Q: A tryptophan near the C-terminus of this cupin type-2 domain-containing protein lies in the binding site. What does a 76-residue minibinder place around it?

Target: MPVIRSTEARVTETPNAVMTTYASPTQGGTDTVLWRVDMPPAVSGPLHAIDTEQIWTVIAGALTVTIDNDQSTATAGDTLILPANTPRQLHSHPESGFSAIATSPTPSHAYIPASDPKSQSPQTTPPWIA

Starting binder: QKSIEEAFDFFDNFVFNNDSEEEFEKNKKEIYKVLFYIFNFFQEKAGKKLSKKESYIRSLFYRYVEKRDLYYLFYV

Predicted starting complex, target first:
Amino acid sequence: MPVIRSTEARVTETPNAVMTTYASPTQGGTDTVLWRVDMPPAVSGPLHAIDTEQIWTVIAGALTVTIDNDQSTATAGDTLILPANTPRQLHSHPESGFSAIATSPTPSHAYIPASDPKSQSPQTTPPWIA
Amino acid sequence: QKSIEEAFDFFDNFVFNNDSEEEFEKNKKEIYKVLFYIFNFFQEKAGKKLSKKESYIRSLFYRYVEKRDLYYLFYV
């Protein structure tokens, strides 16, 4: 049984968030990825989609998720199920931001949904899932 | 706080005159902020007519993002 030490965690930073990967195919040889998301206060991330389901459990603060113009808010202790191939936008709480632990099966690919072909991204595996 | 025109000019100049591995790593945080500002601008313009400069910058933006493998910035 491998133990992945906290000092081995891979960190990926974007303008919106810090993702910390605890286990993945390249980090412990698992088909299920486990990572942490930390988002500073008052940030709205971009609209995006993932081709696999994700489960997010909020461990601090709060976030609101927008899907199809509907919003759902989760606070510490709550669990979100983010459906596959469903565009979503994440909004961190204006005062607290949020932290969450997330999991997904692999392989998994993210993309930016768009009606304009020049704006459409390829489907690629985010570094924090790889 | 930069105007969108200043962001376009900075980005265009950086891509053509300063884009090396060394300059990218040295200026990474500023480059990411500019990329996100440009991305958000074009997300707000979705379905709307673009000027010639806007169309040029959008094309350059996506080519650069692909070249540098930076699509992941927009997945969170």

A: Binder Tyr72, Tyr75 and Val76 meet that residue, Trp128, while the binder's second helix lies across target Pro15 and Pro46. All structures and binding effects here are computed, so however plausible, they remain unmeasured. The best design so far is the template for each mutant.

Q: What does K33R do to the binder?

A: Computed binding is about level, so the template stays. Both residues are positive, and neither keeps a steady hold on the target.

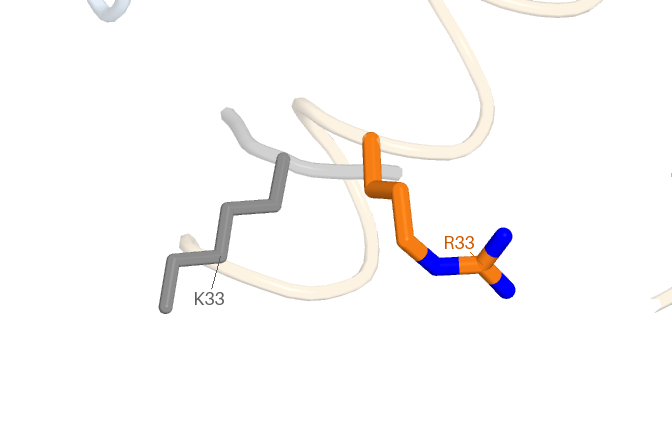
K33R, with no target residue near enough to draw; close-ups show old side chains in gray, new ones in orange and target residues in blue. Here and below, any dashes link polar atoms that lie close in one sampled model; only those that persist from model to model count as bonds in the text.

Q: And Y37R/N40M?

A: Computed binding goes up, and this becomes the template. Position 37 has no steady contact either way. Met40, in the second helix, reaches target Gly45 and Pro46, which Asn40 does not, and binder Gln43 gains a hydrogen bond to target Leu47's backbone. A flexible nonpolar chain plausibly suits that loop, though neither replacement is isolated.

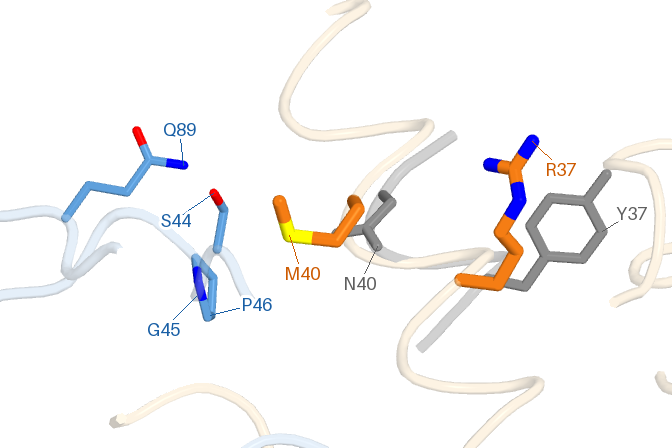
Y37R/N40M beside target Ser44, Gly45, Pro46 and Gln89.

Q: How does Y72W fare?

A: It is superior by the score and is carried forward. In the fourth helix, Trp72 retains tyrosine's contacts with target Thr12, Thr14 and Pro127 but not Trp128, while binder Tyr75 gains target Pro126. The broader ring may cover this patch better.

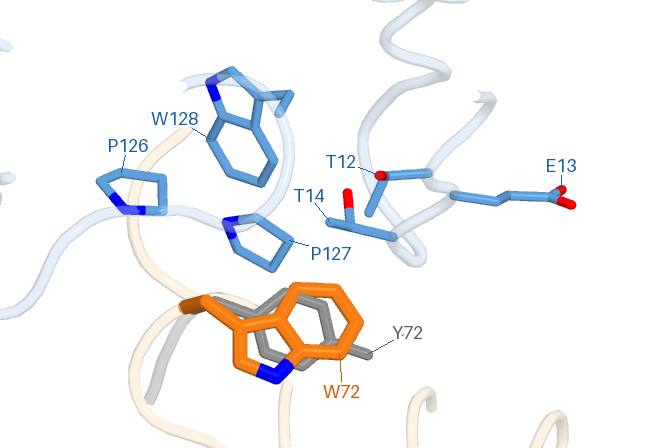
Y72W with target Thr12, Thr14, Pro127 and Trp128.

Q: What about Q43R/Y71A?

A: The pair is expected to hurt badly and is dropped. No reliable pose emerges. In the template, Gln43 bonds to target Leu47's backbone and Tyr71 rests against target Ser121 and Pro122; disturbing either could be responsible.

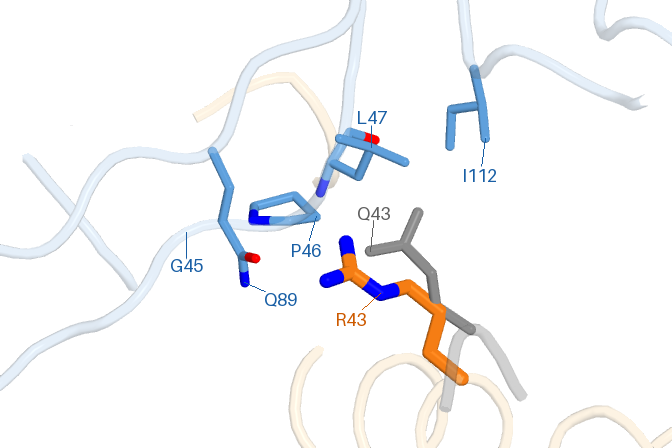
Q43R near target Pro46, Leu47 and Gln89.

Q: And M40N/W72Y?

A: Computed binding goes down sharply, so the template stands. Asn40 gives up target Gly45 and Pro46, while Tyr72 regains target Trp128. Both replacements restore starting residues, and Arg37 remains, which suggests that the arginine alone does not account for the earlier gain.

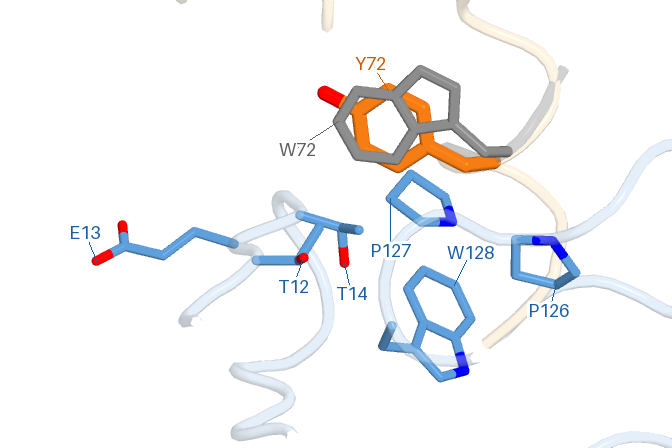
W72Y with target Thr12, Thr14, Pro127 and Trp128.

Q: What happens with F36H/Q43Y?

A: This mutant is far inferior by the score and is set aside. His36 gains a hydrogen bond to target Asn16 but loses phenylalanine's contact with target Pro46. Tyr43 still touches target Leu47, without the backbone bond. A polar ring may suit the prolines poorly, though position 43 could matter as much.

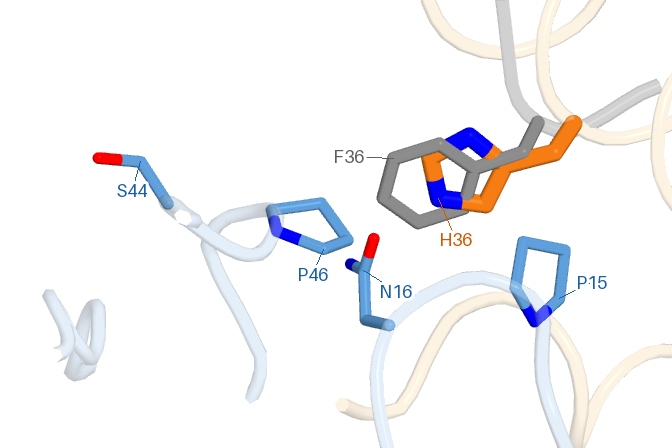
F36H near target Pro15, Asn16 and Pro46.

Q: How about F36D/F74E/V76L?

A: Computed binding goes down steeply, and none is kept. The pose is too uncertain to read. Two aromatic rings near target Pro46 become acids, probably costly beside a nonpolar surface, and leucine may crowd valine's place by target Met19 and Trp128.

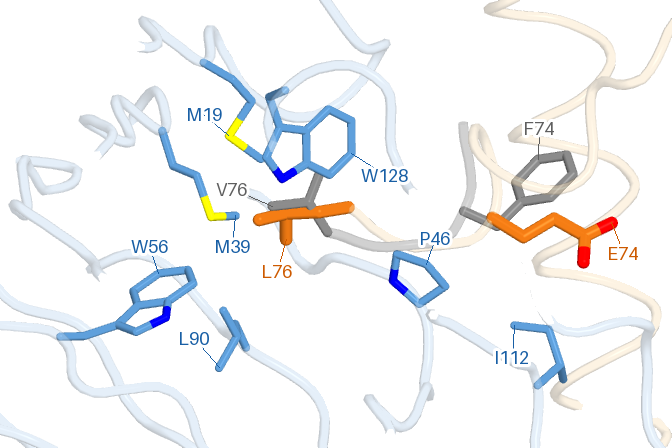
F74E/V76L with target Met19, Pro46, Ile112 and Trp128.

Q: And I38M/A46D?

A: Together they are expected to help, and both enter the template. Position 38 stays without steady contact. Unlike alanine, Asp46 reaches from a binder loop to hydrogen-bond with target Ser115 and the backbone of Ser115 and Asp116. Binder Arg58 also gains a salt bridge to Asp116. This polar network is the likelier cause, since carboxylates readily accept bonds from hydroxyls and backbone amides.

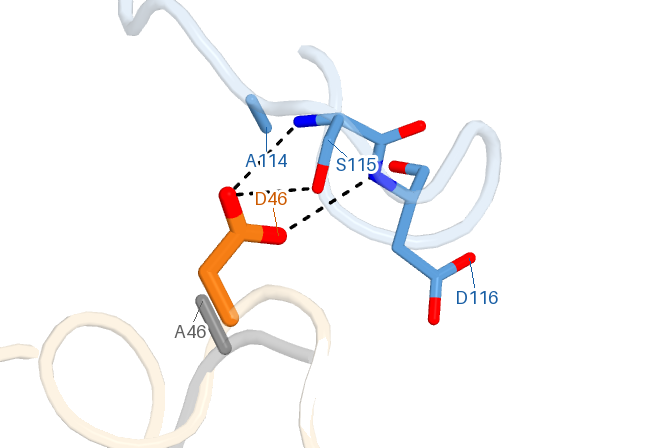
A46D beside target Ala114, Ser115 and Asp116.

Q: What does L73A/V76Q give?

A: By the score it is much inferior, so it is discarded. Ala73 only grazes target Thr14, which leucine leans on. Gln76 leaves valine's nonpolar niche at target Ala17, Met19 and Trp128 for Asn16, Met39 and Leu90. Binder Tyr75 also loses its bonds to target His48 and Thr124, suggesting that the whole tail is unsettled.

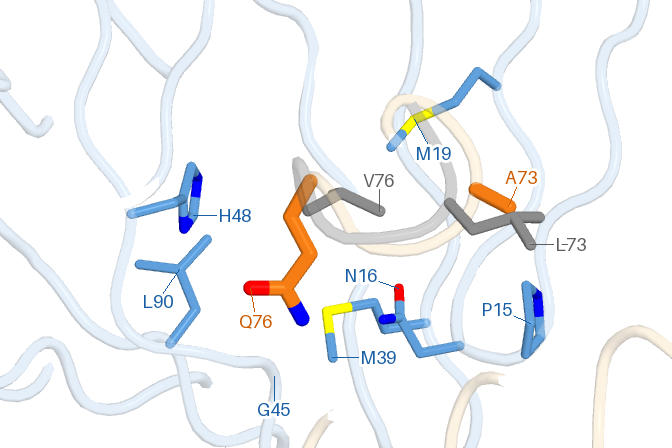
L73A/V76Q near target Pro15, Asn16, Met39 and Leu90.

Q: And D46Y/F74V?

A: They are expected to hurt considerably, and the template is unchanged. Tyr46 keeps a bond to target Ser115 but loses aspartate's backbone bonds, perhaps because the bulky ring cannot reproduce that geometry. Val74 touches target Pro46, which Phe74 only brushes, so its share is unclear.

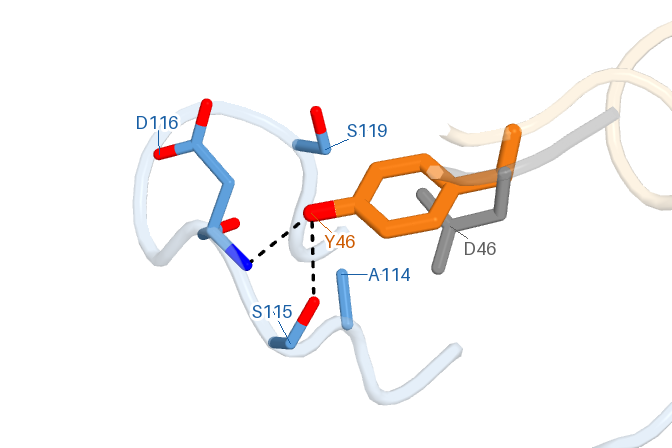
D46Y with target Ala114, Ser115 and Asp116.

Q: What about F36V/F39L/Y62E?

A: Computed binding goes up, making this the template. Val36 holds target Pro15 and Pro46 but releases Asn16, and Leu39 keeps phenylalanine's contacts with target Pro46 and Ile112. Glu62, in the third helix, loses tyrosine's contact with target Ser119. Binder Met40 gains target Ser44, and binder Phe74 gains Ile112. Smaller nonpolar chains may let the helices settle closer, but no replacement can be credited alone.

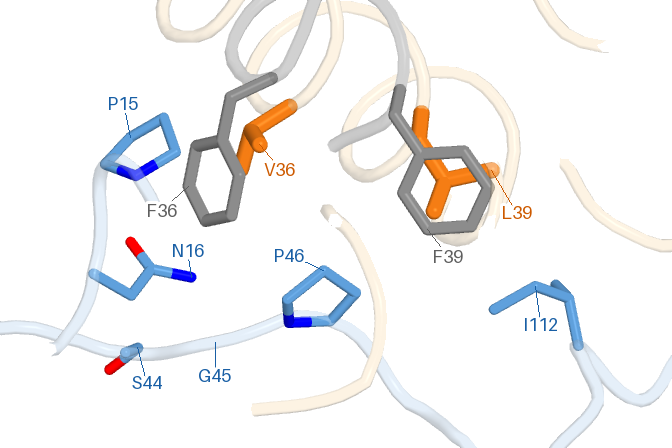
F36V/F39L against target Pro15, Pro46 and Ile112.

Q: How does W72M/Y75D do?

A: Computed binding goes down a long way, and neither is retained. The pose shifts, and Met72 merely skims tryptophan's patch. Tyr75 nestles among target His48, Ala110, Tyr111, Ile112, Pro126 and Trp128, with hydrogen bonds to His48, Ala110 and Thr124. Asp75 turns toward target Thr14 and Asn16 instead. Its new bonds apparently cannot make up for two lost rings.

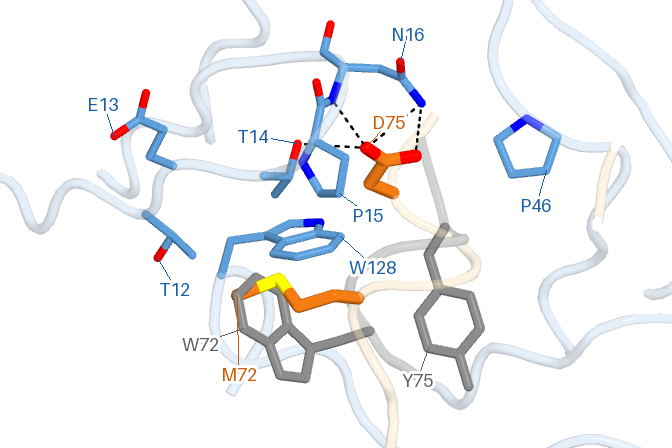
W72M/Y75D near target Thr14, Asn16 and Trp128.

Q: And M40K/V76I?

A: The mutant is inferior by the score and is not adopted. Lys40 bonds to target Ser44's backbone and keeps Pro46, but loses Gly45. Ile76 adds target Thr14 and Trp56, yet loses valine's backbone bond to Asn16. Either the charge or the extra bulk could be the cost.

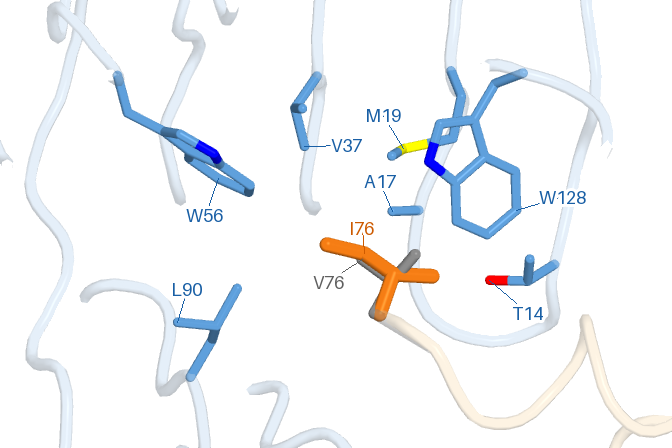
V76I among target Ala17, Met19, Trp56 and Trp128.

Q: What of K29R/Y71S?

A: It is expected to hurt, so the template holds. Arg29 forms a salt bridge to target Glu13, where lysine has no steady contact. Ser71 bonds to target Thr124 but abandons Ser121 and Pro122. The ring's fit against proline may be worth more than both polar gains.

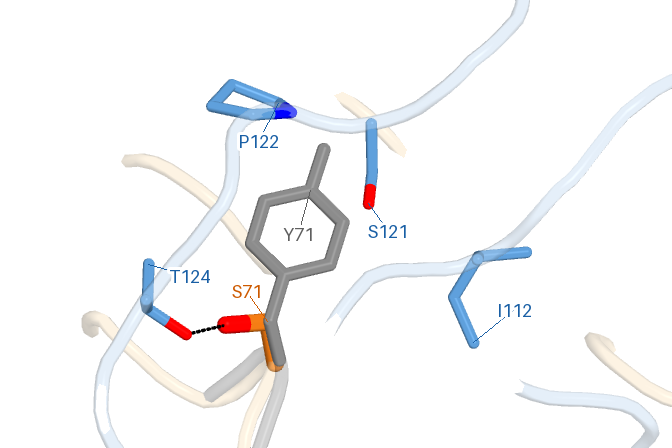
Y71S with target Ser121, Pro122 and Thr124.

Q: And L73Q?

A: Computed binding goes down, and leucine stays. Gln73 touches target Pro15 more firmly than leucine does, but binder Lys33 loses that proline and binder Tyr75 loses its bond to target Thr124. Leucine may therefore help by positioning its neighbors.

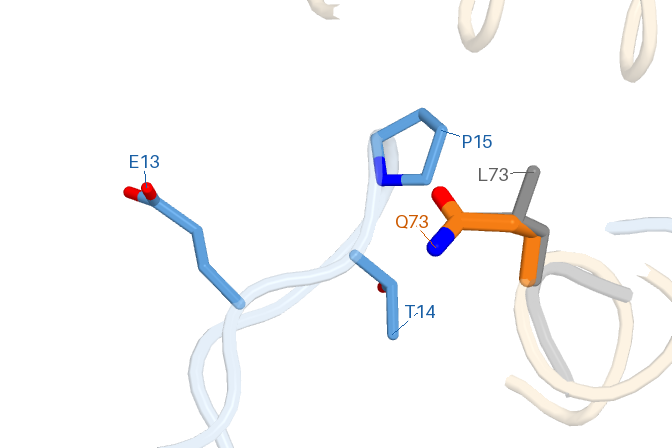
L73Q beside target Glu13, Thr14 and Pro15.

Q: What does K33Y/L73T/F74Y do?

A: It is inferior by the score and is left behind. Tyr33 touches target Pro15 as lysine does, and Thr73 settles against it too. Tyr74 keeps target Ile112 but loses Pro46, while binder Tyr75 loses its backbone bond to target His48. Added polarity at 73 or 74 may displace the tail.

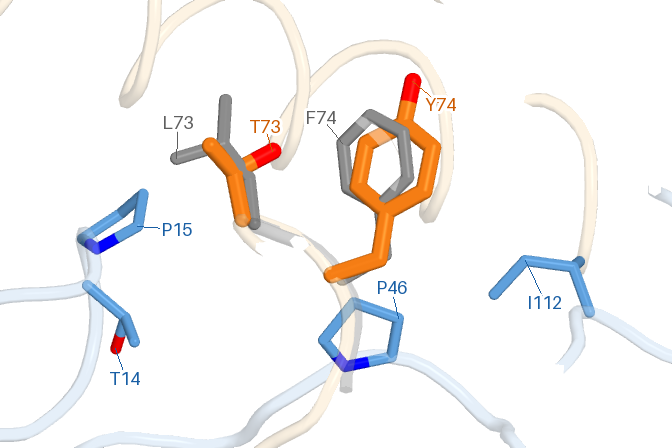
L73T/F74Y near target Thr14, Pro15, Pro46 and Ile112.

Q: Which design is best overall?

A: The F36V/F39L/Y62E mutant, which also carries Y37R/N40M, Y72W and I38M/A46D. Its computed binding is far above that of the start, and its interface is confidently predicted.

Final binder: QKSIEEAFDFFDNFVFNNDSEEEFEKNKKEIYKVLVRMLMFFQEKDGKKLSKKESYIRSLFERYVEKRDLYWLFYV

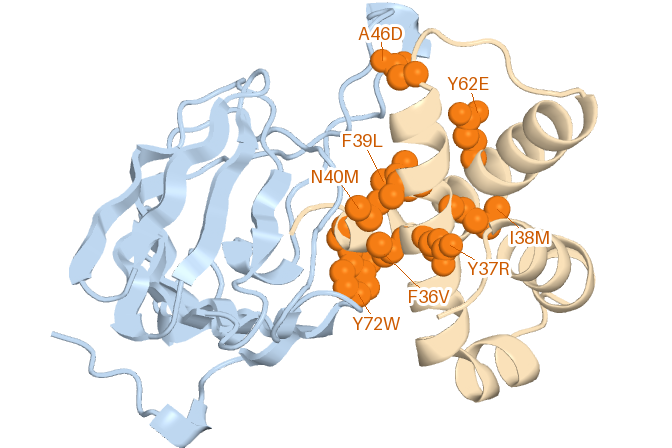
The final complex, with the target pale blue, the binder pale orange and side chains that differ from the start as orange spheres.

Q: What does this target want from a binder?

A: The predictions favor nonpolar cover for the target's prolines: binder Val36, Leu39, Met40 and Phe74 around Pro46, Tyr71 on Pro122, and Trp72 on Pro127. They favor Tyr75 and compact Val76 against target Trp128, with Leu73 supporting that tail. Among polar residues, they favor binder Gln43 at target Leu47's backbone and binder Asp46 at target Ser115.

They disfavor polar or charged chains at binder positions 36, 40 and 73 to 76, apart from Tyr75, along with removing the rings at 71, 72 and 75 or enlarging 43, 46 or 76. Most of that evidence comes from combined replacements, so individual effects are uncertain. Here, a new hydrogen bond or salt bridge is seldom predicted to repay lost nonpolar contact.